Substitutions in a minibinder against a DUF402 domain-containing protein

The target was a DUF402 domain-containing protein from Acidobacteriota.

Target sequence: MSPGDRIEVVSLEWDRGVRRSWSCDLIRADGELIELKGIFERDVEHETLGLVEKGTVSVEYFWLDRPYNIFAFTEPNGRFRNWYCNVSLPPEISGNTLSFVDLELDVLIWPGKPPLVLDRDELEATAQRLSPNGDMKAHAEQGLANLLLHIELRQYPFTASQVLL

Starting binder sequence: NRAEYARLMRKLSVIAEYARNPRGFYEAAKNFLSDPELVEALRRYLSPERYERIMAILERIVEVGEALDQ

Predicted complex (target, then binder):
């Protein structure tokens, strides 16, 4: 992967069925962290996020060995919008495709507000269906704890951010 | 003092670096919580709200790790 490469990002269900895919431009990769830039191609109304306007920039941080990813949304006018973090299995890279299994827990961070953990009931329902032995829930809980510690300690990309508490 | 705060934050950061090592993640959090001087340092140098959030995170790491050992 080289800066400027077009990267296909694929989110997967626990059973590895495709949930969503989208294209990003590679900003940088350093052997541990992959940093991508995506742009919303149209307005998206989201129950929790509200209206995400066309032209909203998503800078997306993926660690090759961490069970989460972190997205930073910036409005088309350049104002920071929010952080949106997904609990996941660590990503897998194949050519210019980055894929990850979404574990259905998310953390939403609005400027000046504490992190909000979302979709616990969604995880519970999916895990009963796809992972009755409890493995999905165990990975999700470990990933969430790992992510929350990263956030609380203000590790990169939060180190220079004025938008955390 | 400021040096003690920095060392405390470093110790917490080491726990976060065990992202790919669930056993190490569990053991590092458990060891931190078992050291009364480290826990008192957290209480001393952090706001009550931040102290409670960090403690809840560490306790959750231990709880999840112990359940997996069962």
């Amino acid at each position: 992967m080289s800066p400027g490469d077009r990267i296909e990002v694929v989110s997967l269900e626990w059973d590895r069925g495709v949930r969503r895919s989208w294209s990003c431009d590679l900003i940088r990769a350093d052997g541990e962290l992959i940093e991508l830039k995506g742009i919303f191609e149209r307005d998206v109304e989201h129950e929790t996020l509200g209206l995400v306007e066309k032209g909203t920039v998503s800078v997306e941080y993926f660690w090759l060995d961490r069970p989460y990813n972190i997205f930073a949304f910036t409005e088309p006018n350049g104002r920071f919008r929010n952080w949106y973090c997904n609990v996941s299995l660590p990503p897998e890279i194949s050519g210019n495709t980055l894929s990850f299994v979404d574990l259905e827990l998310d953390v939403l961070i609005w400027p000046g507000k504490p992190p909000l953990v979302l979709d616990r009931d969604e995880l519970e329902a999916t895990a009963q269906r796809l992972s009755p032995n409890g493995d999905m829930k165990a990975h999700a809980e470990q990933g969430l704890a790992n992510l929350l510690l990263h956030i609380e300690l203000r590790q990169y990309p939060f180190t220079a951010s004025q938008v955390l508490l | 003092n400021r040096a003690e705060y920095a060392r405390l934050m470093r110790k917490l950061s080491v726990i976060a670096e065990y992202a790919r090592n669930p056993r190490g993640f569990y053991e590092a959090a458990k060891n931190f919580l078992s050291d009364p001087e480290l826990v008192e340092a957290l209480r001393r140098y952090l706001s009550p709200e931040r102290y409670e959030r960090i403690m809840a995170i560490l306790e959750r790491i231990v709880e999840v790790g112990e359940a997996l050992d069962q």

All structures and outcomes described here were predicted by a model, and none was measured in an experiment.

Design 1. Changing binder phenylalanine 25 to leucine, in helix 2, was computed to be unfavorable relative to the starting design. The aromatic ring had rested against target Ala145 and Asn146, whereas leucine made no consistent contact. The smaller side chain probably could not reach the target helix, and the starting design remained the current lead.

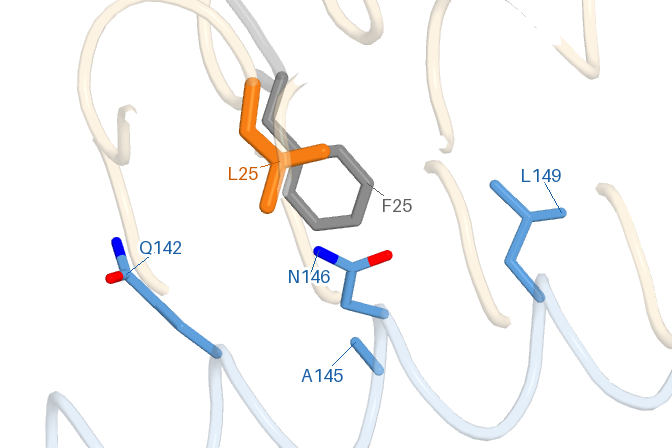
Phenylalanine 25 to leucine, with the old side chain in gray, the new one in orange and target Gln142, Ala145, Asn146 and Leu149 in blue. In every panel, a dashed line is a polar contact in that particular model; the discussion ignores those that don't recur across predictions.

Design 2. The loop substitution alanine 19 to leucine came out far behind the current lead in the prediction. Leucine kept alanine's contact with target Arg66 and added Asn146, but binder Phe25 lost its contact with target Ala145. The added bulk may have disturbed the neighboring packing.

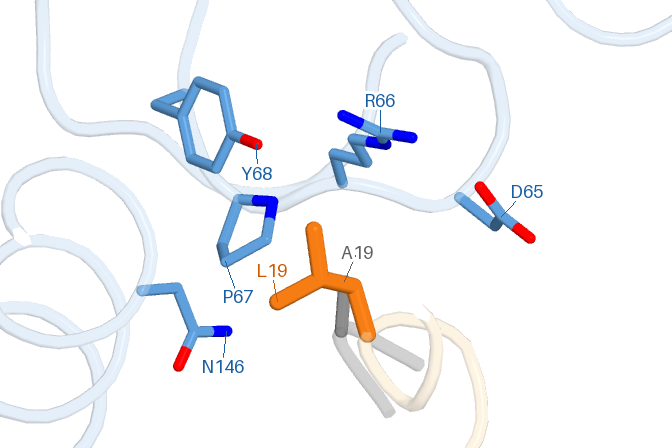
Alanine 19 to leucine, with target Asp65, Arg66, Pro67, Tyr68 and Asn146.

Design 3. Changing arginine 60 to glutamate, in helix 4, gave a design predicted to bind worse. Arginine had formed a salt bridge with target Glu141, despite lying near the positive charge of target Arg120. Glutamate removed that like-charge pairing but put a negative charge beside Glu141, probably turning an attraction into a repulsion.

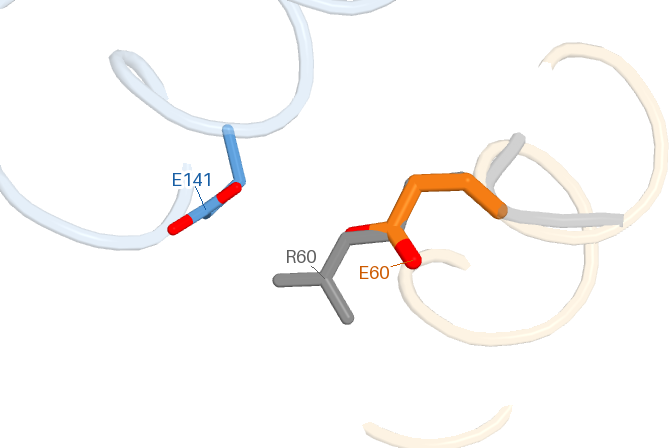
Arginine 60 to glutamate, with target Glu141.

Design 4. The helix 4 substitution isoleucine 57 to glutamate was computed to be strongly unfavorable. Isoleucine had lain against target Leu148, Leu149 and Glu152, and the new binder could not be placed reliably on the target. A carboxylate would likely be costly to bury against leucines, especially beside another acidic residue.

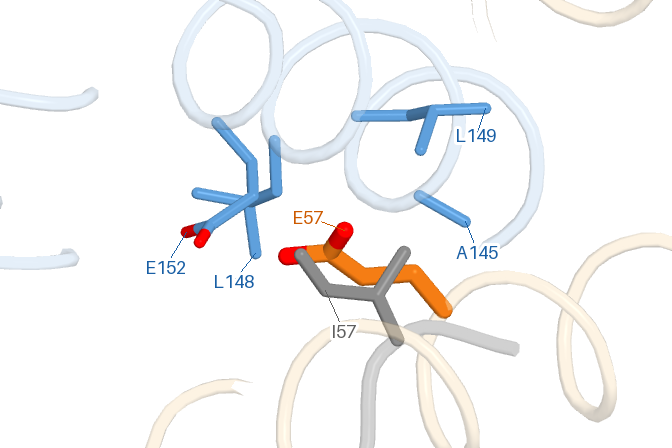
Isoleucine 57 to glutamate, with target Ala145, Leu148, Leu149 and Glu152.

Design 5. The loop substitution alanine 19 to glycine came out ahead in the prediction and gave a new lead. Alanine had pressed against target Arg66, while glycine only grazed Asp65, Arg66, Pro67 and Asn146. The adjacent binder Arg20 gained contact with target Pro90 and hydrogen bonds to the target backbone at Leu64 and Pro91. Glycine's small size and flexibility may have let the loop settle more closely.

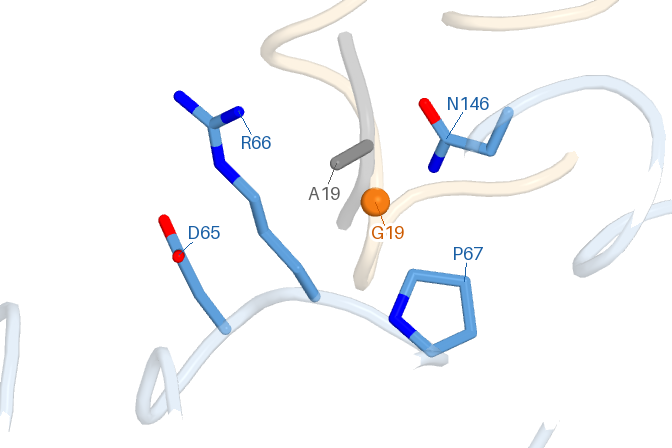
Alanine 19 to glycine, with target Asp65, Arg66, Pro67 and Asn146.

Design 6. Methionine 9 to serine and isoleucine 15 to methionine in helix 1, combined with arginine 50 to glutamine and arginine 60 to tyrosine in helix 4, were expected to give a much weaker binder than the current lead. Position 9 lost a marginal contact with target Leu153, and target Leu149 lost most of its contact with binder position 15, along with its packing against binder Ala16. Gln50 only brushed target Glu152, where arginine had supplied packing, a salt bridge and a hydrogen bond to the backbone. Tyr60 replaced the salt bridge to target Glu141 with a hydrogen bond. Nonpolar and charged contacts both suffered, so no single substitution could be blamed.

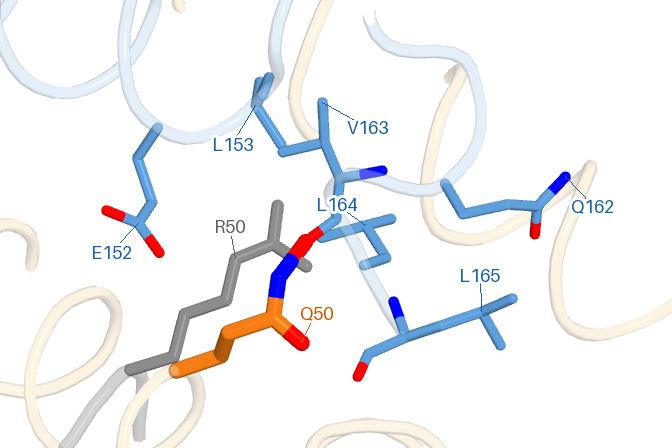
Arginine 50 to glutamine, with target Glu152, Leu153 and Gln162 through Leu165.

Design 7. Changing serine 13 to leucine, in helix 1, left predicted binding essentially unchanged. Leucine settled against target Leu153 and Gln155, which serine had scarcely reached. The contacts did not explain why the extra packing brought no benefit, and serine was retained.

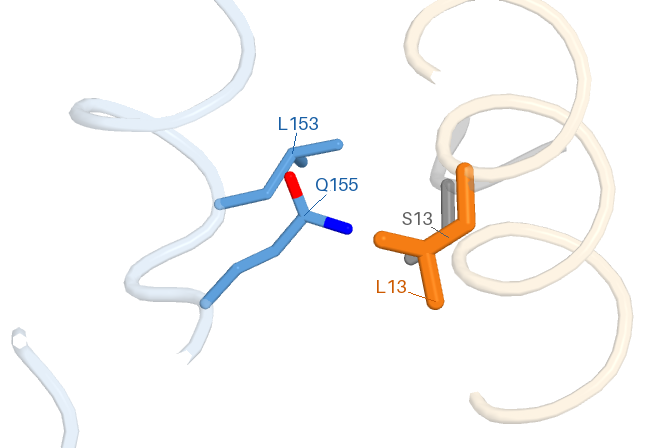
Serine 13 to leucine, with target Leu153 and Gln155.

Design 8. A design carrying phenylalanine 25 to methionine, in helix 2, was predicted to bind worse. Methionine stayed against target Asn146 but exchanged Ala145 for Gln142. Its flexible chain may have fitted this surface less well than the rigid ring, consistent with the earlier result for leucine.

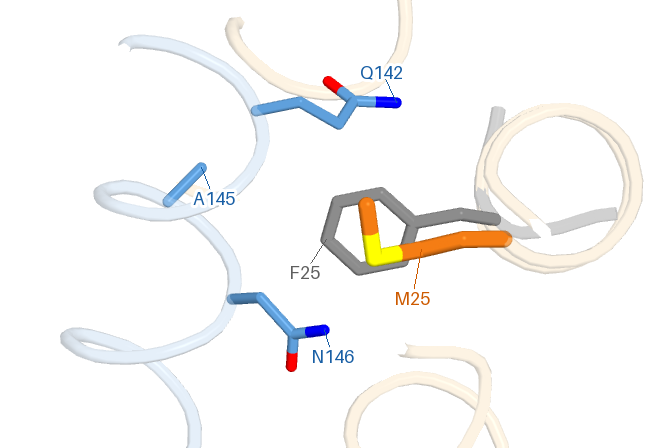
Phenylalanine 25 to methionine, with target Gln142, Ala145 and Asn146.

Design 9. Isoleucine 15 to valine in helix 1, phenylalanine 25 to serine and tyrosine 26 to lysine in helix 2, and valine 64 to alanine in helix 4 were together computed to be favorable, and all were carried forward. Ser25 replaced the ring's packing with a hydrogen bond to target Asn146. Val15 still met target Leu149, Ala64 still met target Glu141 and Gln142, and position 26 had no lasting contact before or after. Binder Leu68 gained target His139 and Gln142, while binder Arg20 lost its hydrogen bond to target Pro91 and binder Arg53 its packing against target Glu152. Smaller side chains may have allowed a closer fit, but their individual effects could not be separated here.

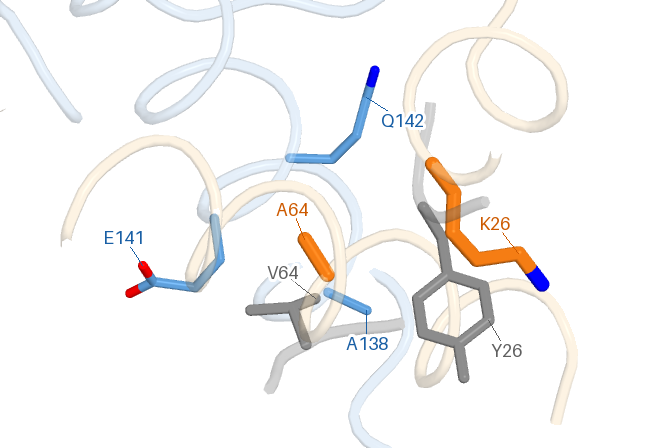
Valine 64 to alanine and tyrosine 26 to lysine, with target Ala138, Glu141 and Gln142.

Design 10. Reverting serine 25 to phenylalanine came out about level with the current lead in the prediction, so serine stayed. The ring traded the hydrogen bond for packing against target Asn146 and Leu149. The backbone of binder Gly19 gained a hydrogen bond to Asn146 and binder Ile57 reached target Glu152, but binder Ile61 lost target Ala145. The two arrangements appeared comparable, suggesting that serine alone did not account for the gain in design 9.

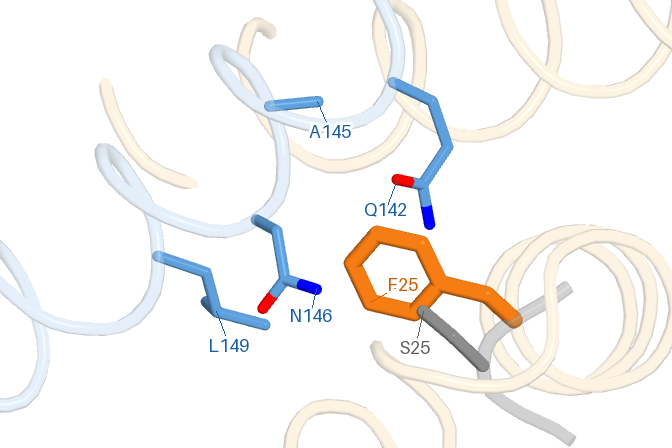
Serine 25 to phenylalanine, with target Gln142, Ala145, Asn146 and Leu149.

Design 11. Changing isoleucine 61 to proline, in helix 4, gave a design predicted to bind far worse. Contact with target Ala145 disappeared and the binder shifted. Its Ala64 left target Glu141 and Gln142, and its Leu68 left target His139. New contacts from binder Glu17, Gly19 and Pro22 to target Arg66, Asp65 and His139, respectively, did not compensate. Proline lacks the amide hydrogen needed within a helix and probably distorted this one.

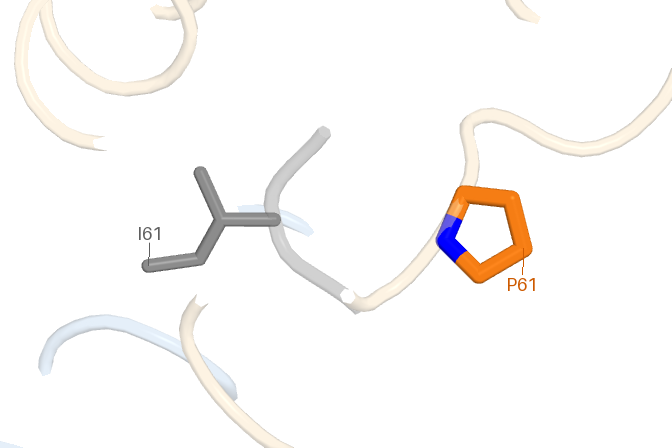
Isoleucine 61 to proline, with the previous binder superimposed on the new pose and no target residue near enough to draw.

Design 12. The helix 4 substitution alanine 64 to methionine came out behind in the prediction. Methionine touched the same target residues, Glu141 and Gln142, while binder Ile57 and Arg60 gained contact with target Ala145. These contacts did not explain the decline, although a long side chain may be awkward to accommodate where alanine already reaches the target.

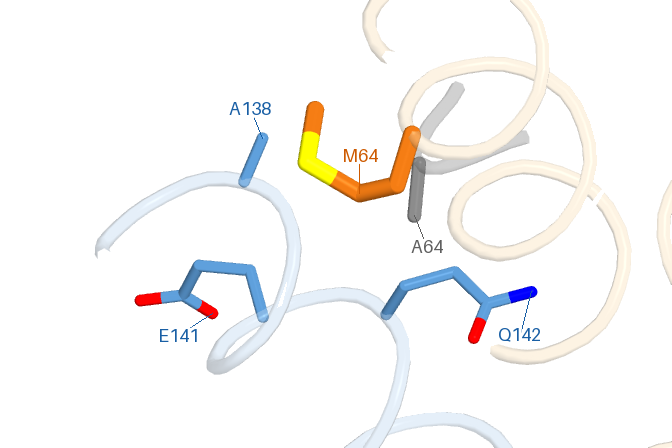
Alanine 64 to methionine, with target Ala138, Glu141 and Gln142.

Design 13. Changing arginine 60 to threonine, in helix 4, was expected to give a stronger binder, and this design became the current lead. Threonine gave up the salt bridge but lay against target Glu141 and Ala145, with no positive charge near target Arg120. The backbones of binder Pro22 and Ile61 gained hydrogen bonds to target Gln142, although binder Leu68 lost touch with it, and binder Ile57 reached Ala145. A compact, neutral residue plausibly allowed close packing without the repulsion that either arginine or glutamate faced.

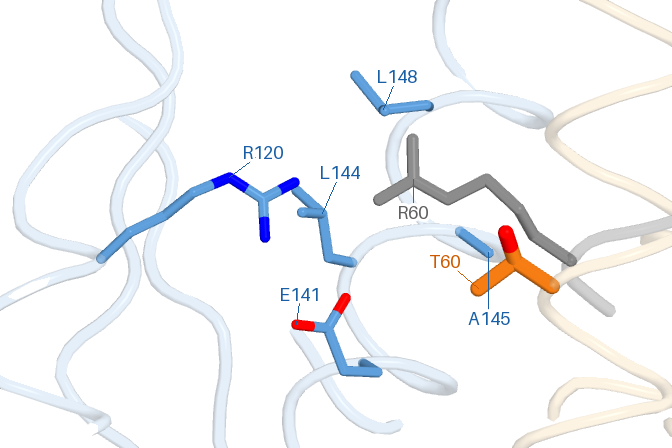
Arginine 60 to threonine, with target Arg120, Glu141, Leu144, Ala145 and Leu148.

Design 14. The loop substitution arginine 20 to glycine was computed to be favorable and was carried forward. Arginine had leaned on target Asp65, whereas glycine formed a backbone-to-backbone hydrogen bond with it. Binder Ala16, Arg50 and Ala64 lost packing against target Leu149, Glu152 and Glu141, respectively. A second consecutive glycine may have let the loop adopt a shape whose backbone pairing outweighed those losses.

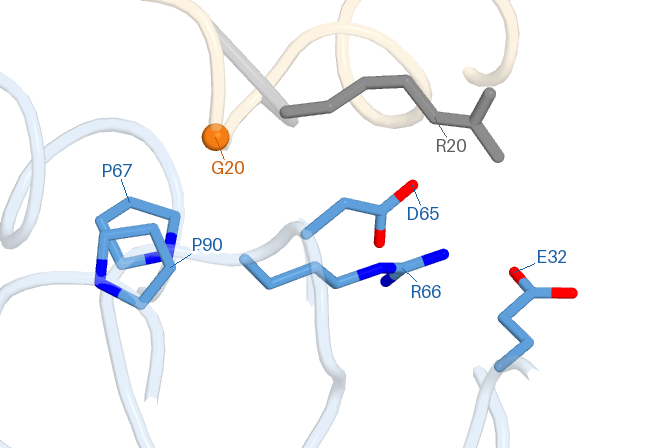
Arginine 20 to glycine, with target Glu32, Asp65, Arg66, Pro67 and Pro90.

Design 15. Changing alanine 67 to glycine, near the end of helix 4, was computed to be roughly neutral and was not kept. Alanine had only skimmed target Ala138, and glycine made no persistent contact. This peripheral methyl group apparently contributed little.

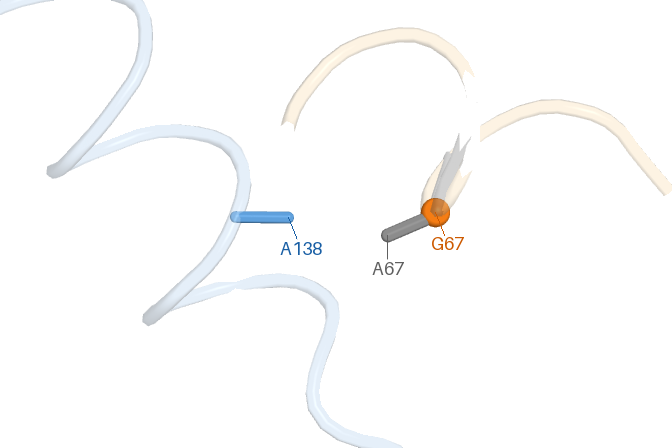
Alanine 67 to glycine, with target Ala138.

Design 16. A design carrying glycine 19 to methionine in the loop was predicted to bind worse. Glycine had lightly touched target Asp65, Pro67 and Asn146, while methionine lay firmly against target Arg66, Tyr68, Asn146 and His150. Binder Ala64 regained target Glu141, but binder Ile61 lost its packing against target Gln142. The larger side chain may have gained its contacts at the expense of the overall fit.

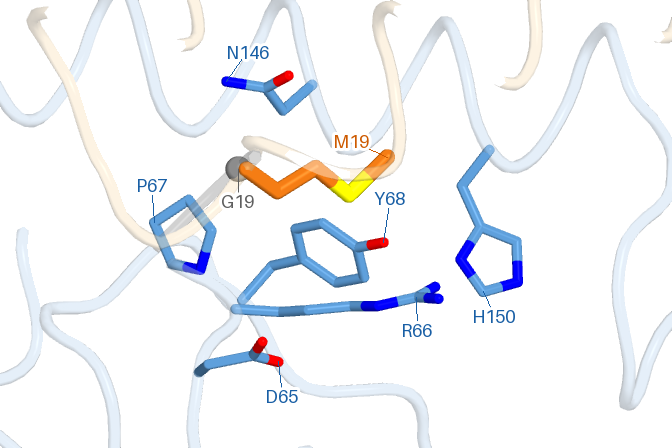
Glycine 19 to methionine, with target Asp65 through Tyr68, Asn146 and His150.

Design 17. Reverting alanine 64 to valine, in helix 4, put the design behind the current lead in the prediction. Both residues contacted target Gln142, but the surrounding interactions changed. Gln142 lost its hydrogen bonds to the binder backbone at Pro22 and Ile61, instead bonding to Gly19 and resting against Pro22. Binder Thr60 also lost target Glu141. Together with the methionine result, this suggested that position 64 had little room for more than a methyl group.

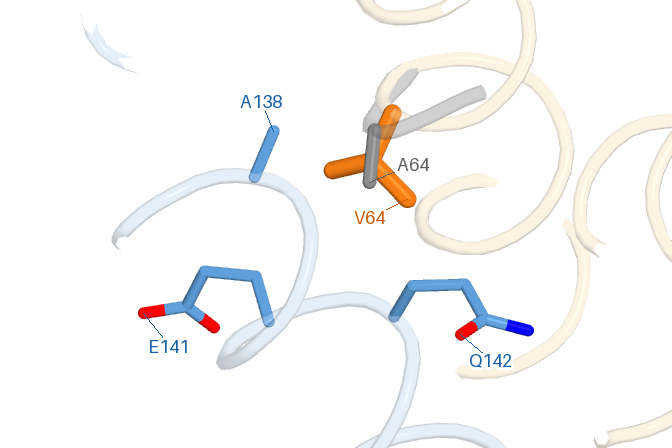
Alanine 64 to valine, with target Ala138, Glu141 and Gln142.

Design 18. The loop substitution glycine 19 to leucine was expected to give a weaker binder. Leucine replaced glycine's glancing contacts with packing against target Arg66 and Asn146. Binder Gly20 switched its backbone hydrogen bond from target Asp65 to Asn146, and binder Ser25 lost its own bond to Asn146. Renewed packing by binder Arg50 and Ala64 did not offset the change. Bulk at this position again seemed to disrupt nearby interactions.

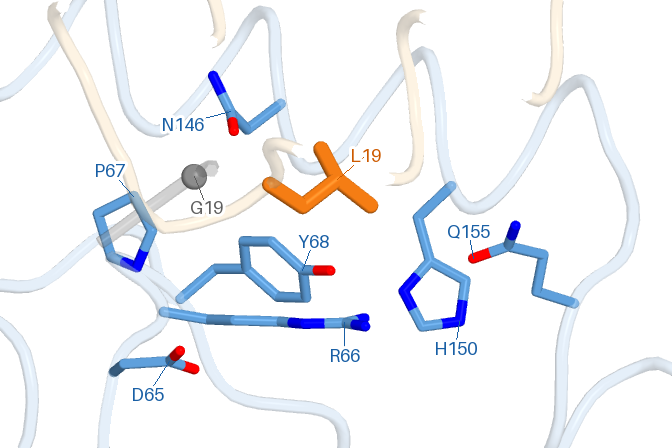
Glycine 19 to leucine, with target Asp65 through Tyr68, Asn146, His150 and Gln155.

Design 14 was the best overall and was predicted to bind far better than the starting design, with a confidently modelled interface. It carried isoleucine 15 to valine, alanine 19 to glycine, arginine 20 to glycine, phenylalanine 25 to serine, tyrosine 26 to lysine, arginine 60 to threonine and valine 64 to alanine.

Final binder sequence: NRAEYARLMRKLSVVAEYGGNPRGSKEAAKNFLSDPELVEALRRYLSPERYERIMAILETIVEAGEALDQ

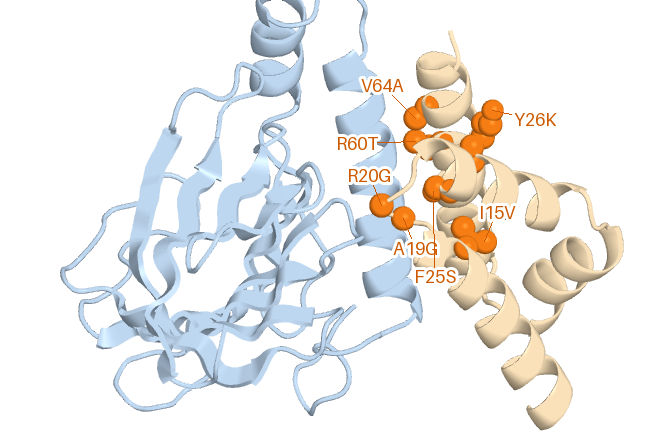
The final complex, with the target in pale blue, the binder in pale orange and side chains that differ from the start as orange spheres.

The predictions favored a binder that laid a largely nonpolar face along the target's helical surface from Asp135 to Leu153. Binder Ile57 and Ile61 covered its middle, around target Ala145, while binder Leu12 and Val15 met target Leu153 and Leu149, and binder Leu68 covered the other end. Binder Ile54 rested against target Glu152, with binder Arg50 and Arg53 forming salt bridges to it, although these three were never varied individually.

Where the chains came close, the predictions favored small residues. Threonine suited binder position 60 and alanine position 64, with target Gln142 hydrogen bonding to the binder backbone. Glycine suited positions 19 and 20, where the binder loop paired with the backbone of target Asp65. Position 25, facing target Asn146, accepted either a hydrogen-bonding serine or a phenylalanine ring, whereas leucine and methionine fell behind phenylalanine. The predictions disfavored glutamate at 57 or 60, proline at 61 and added bulk at 19 or 64, even when the larger side chain touched more of the target.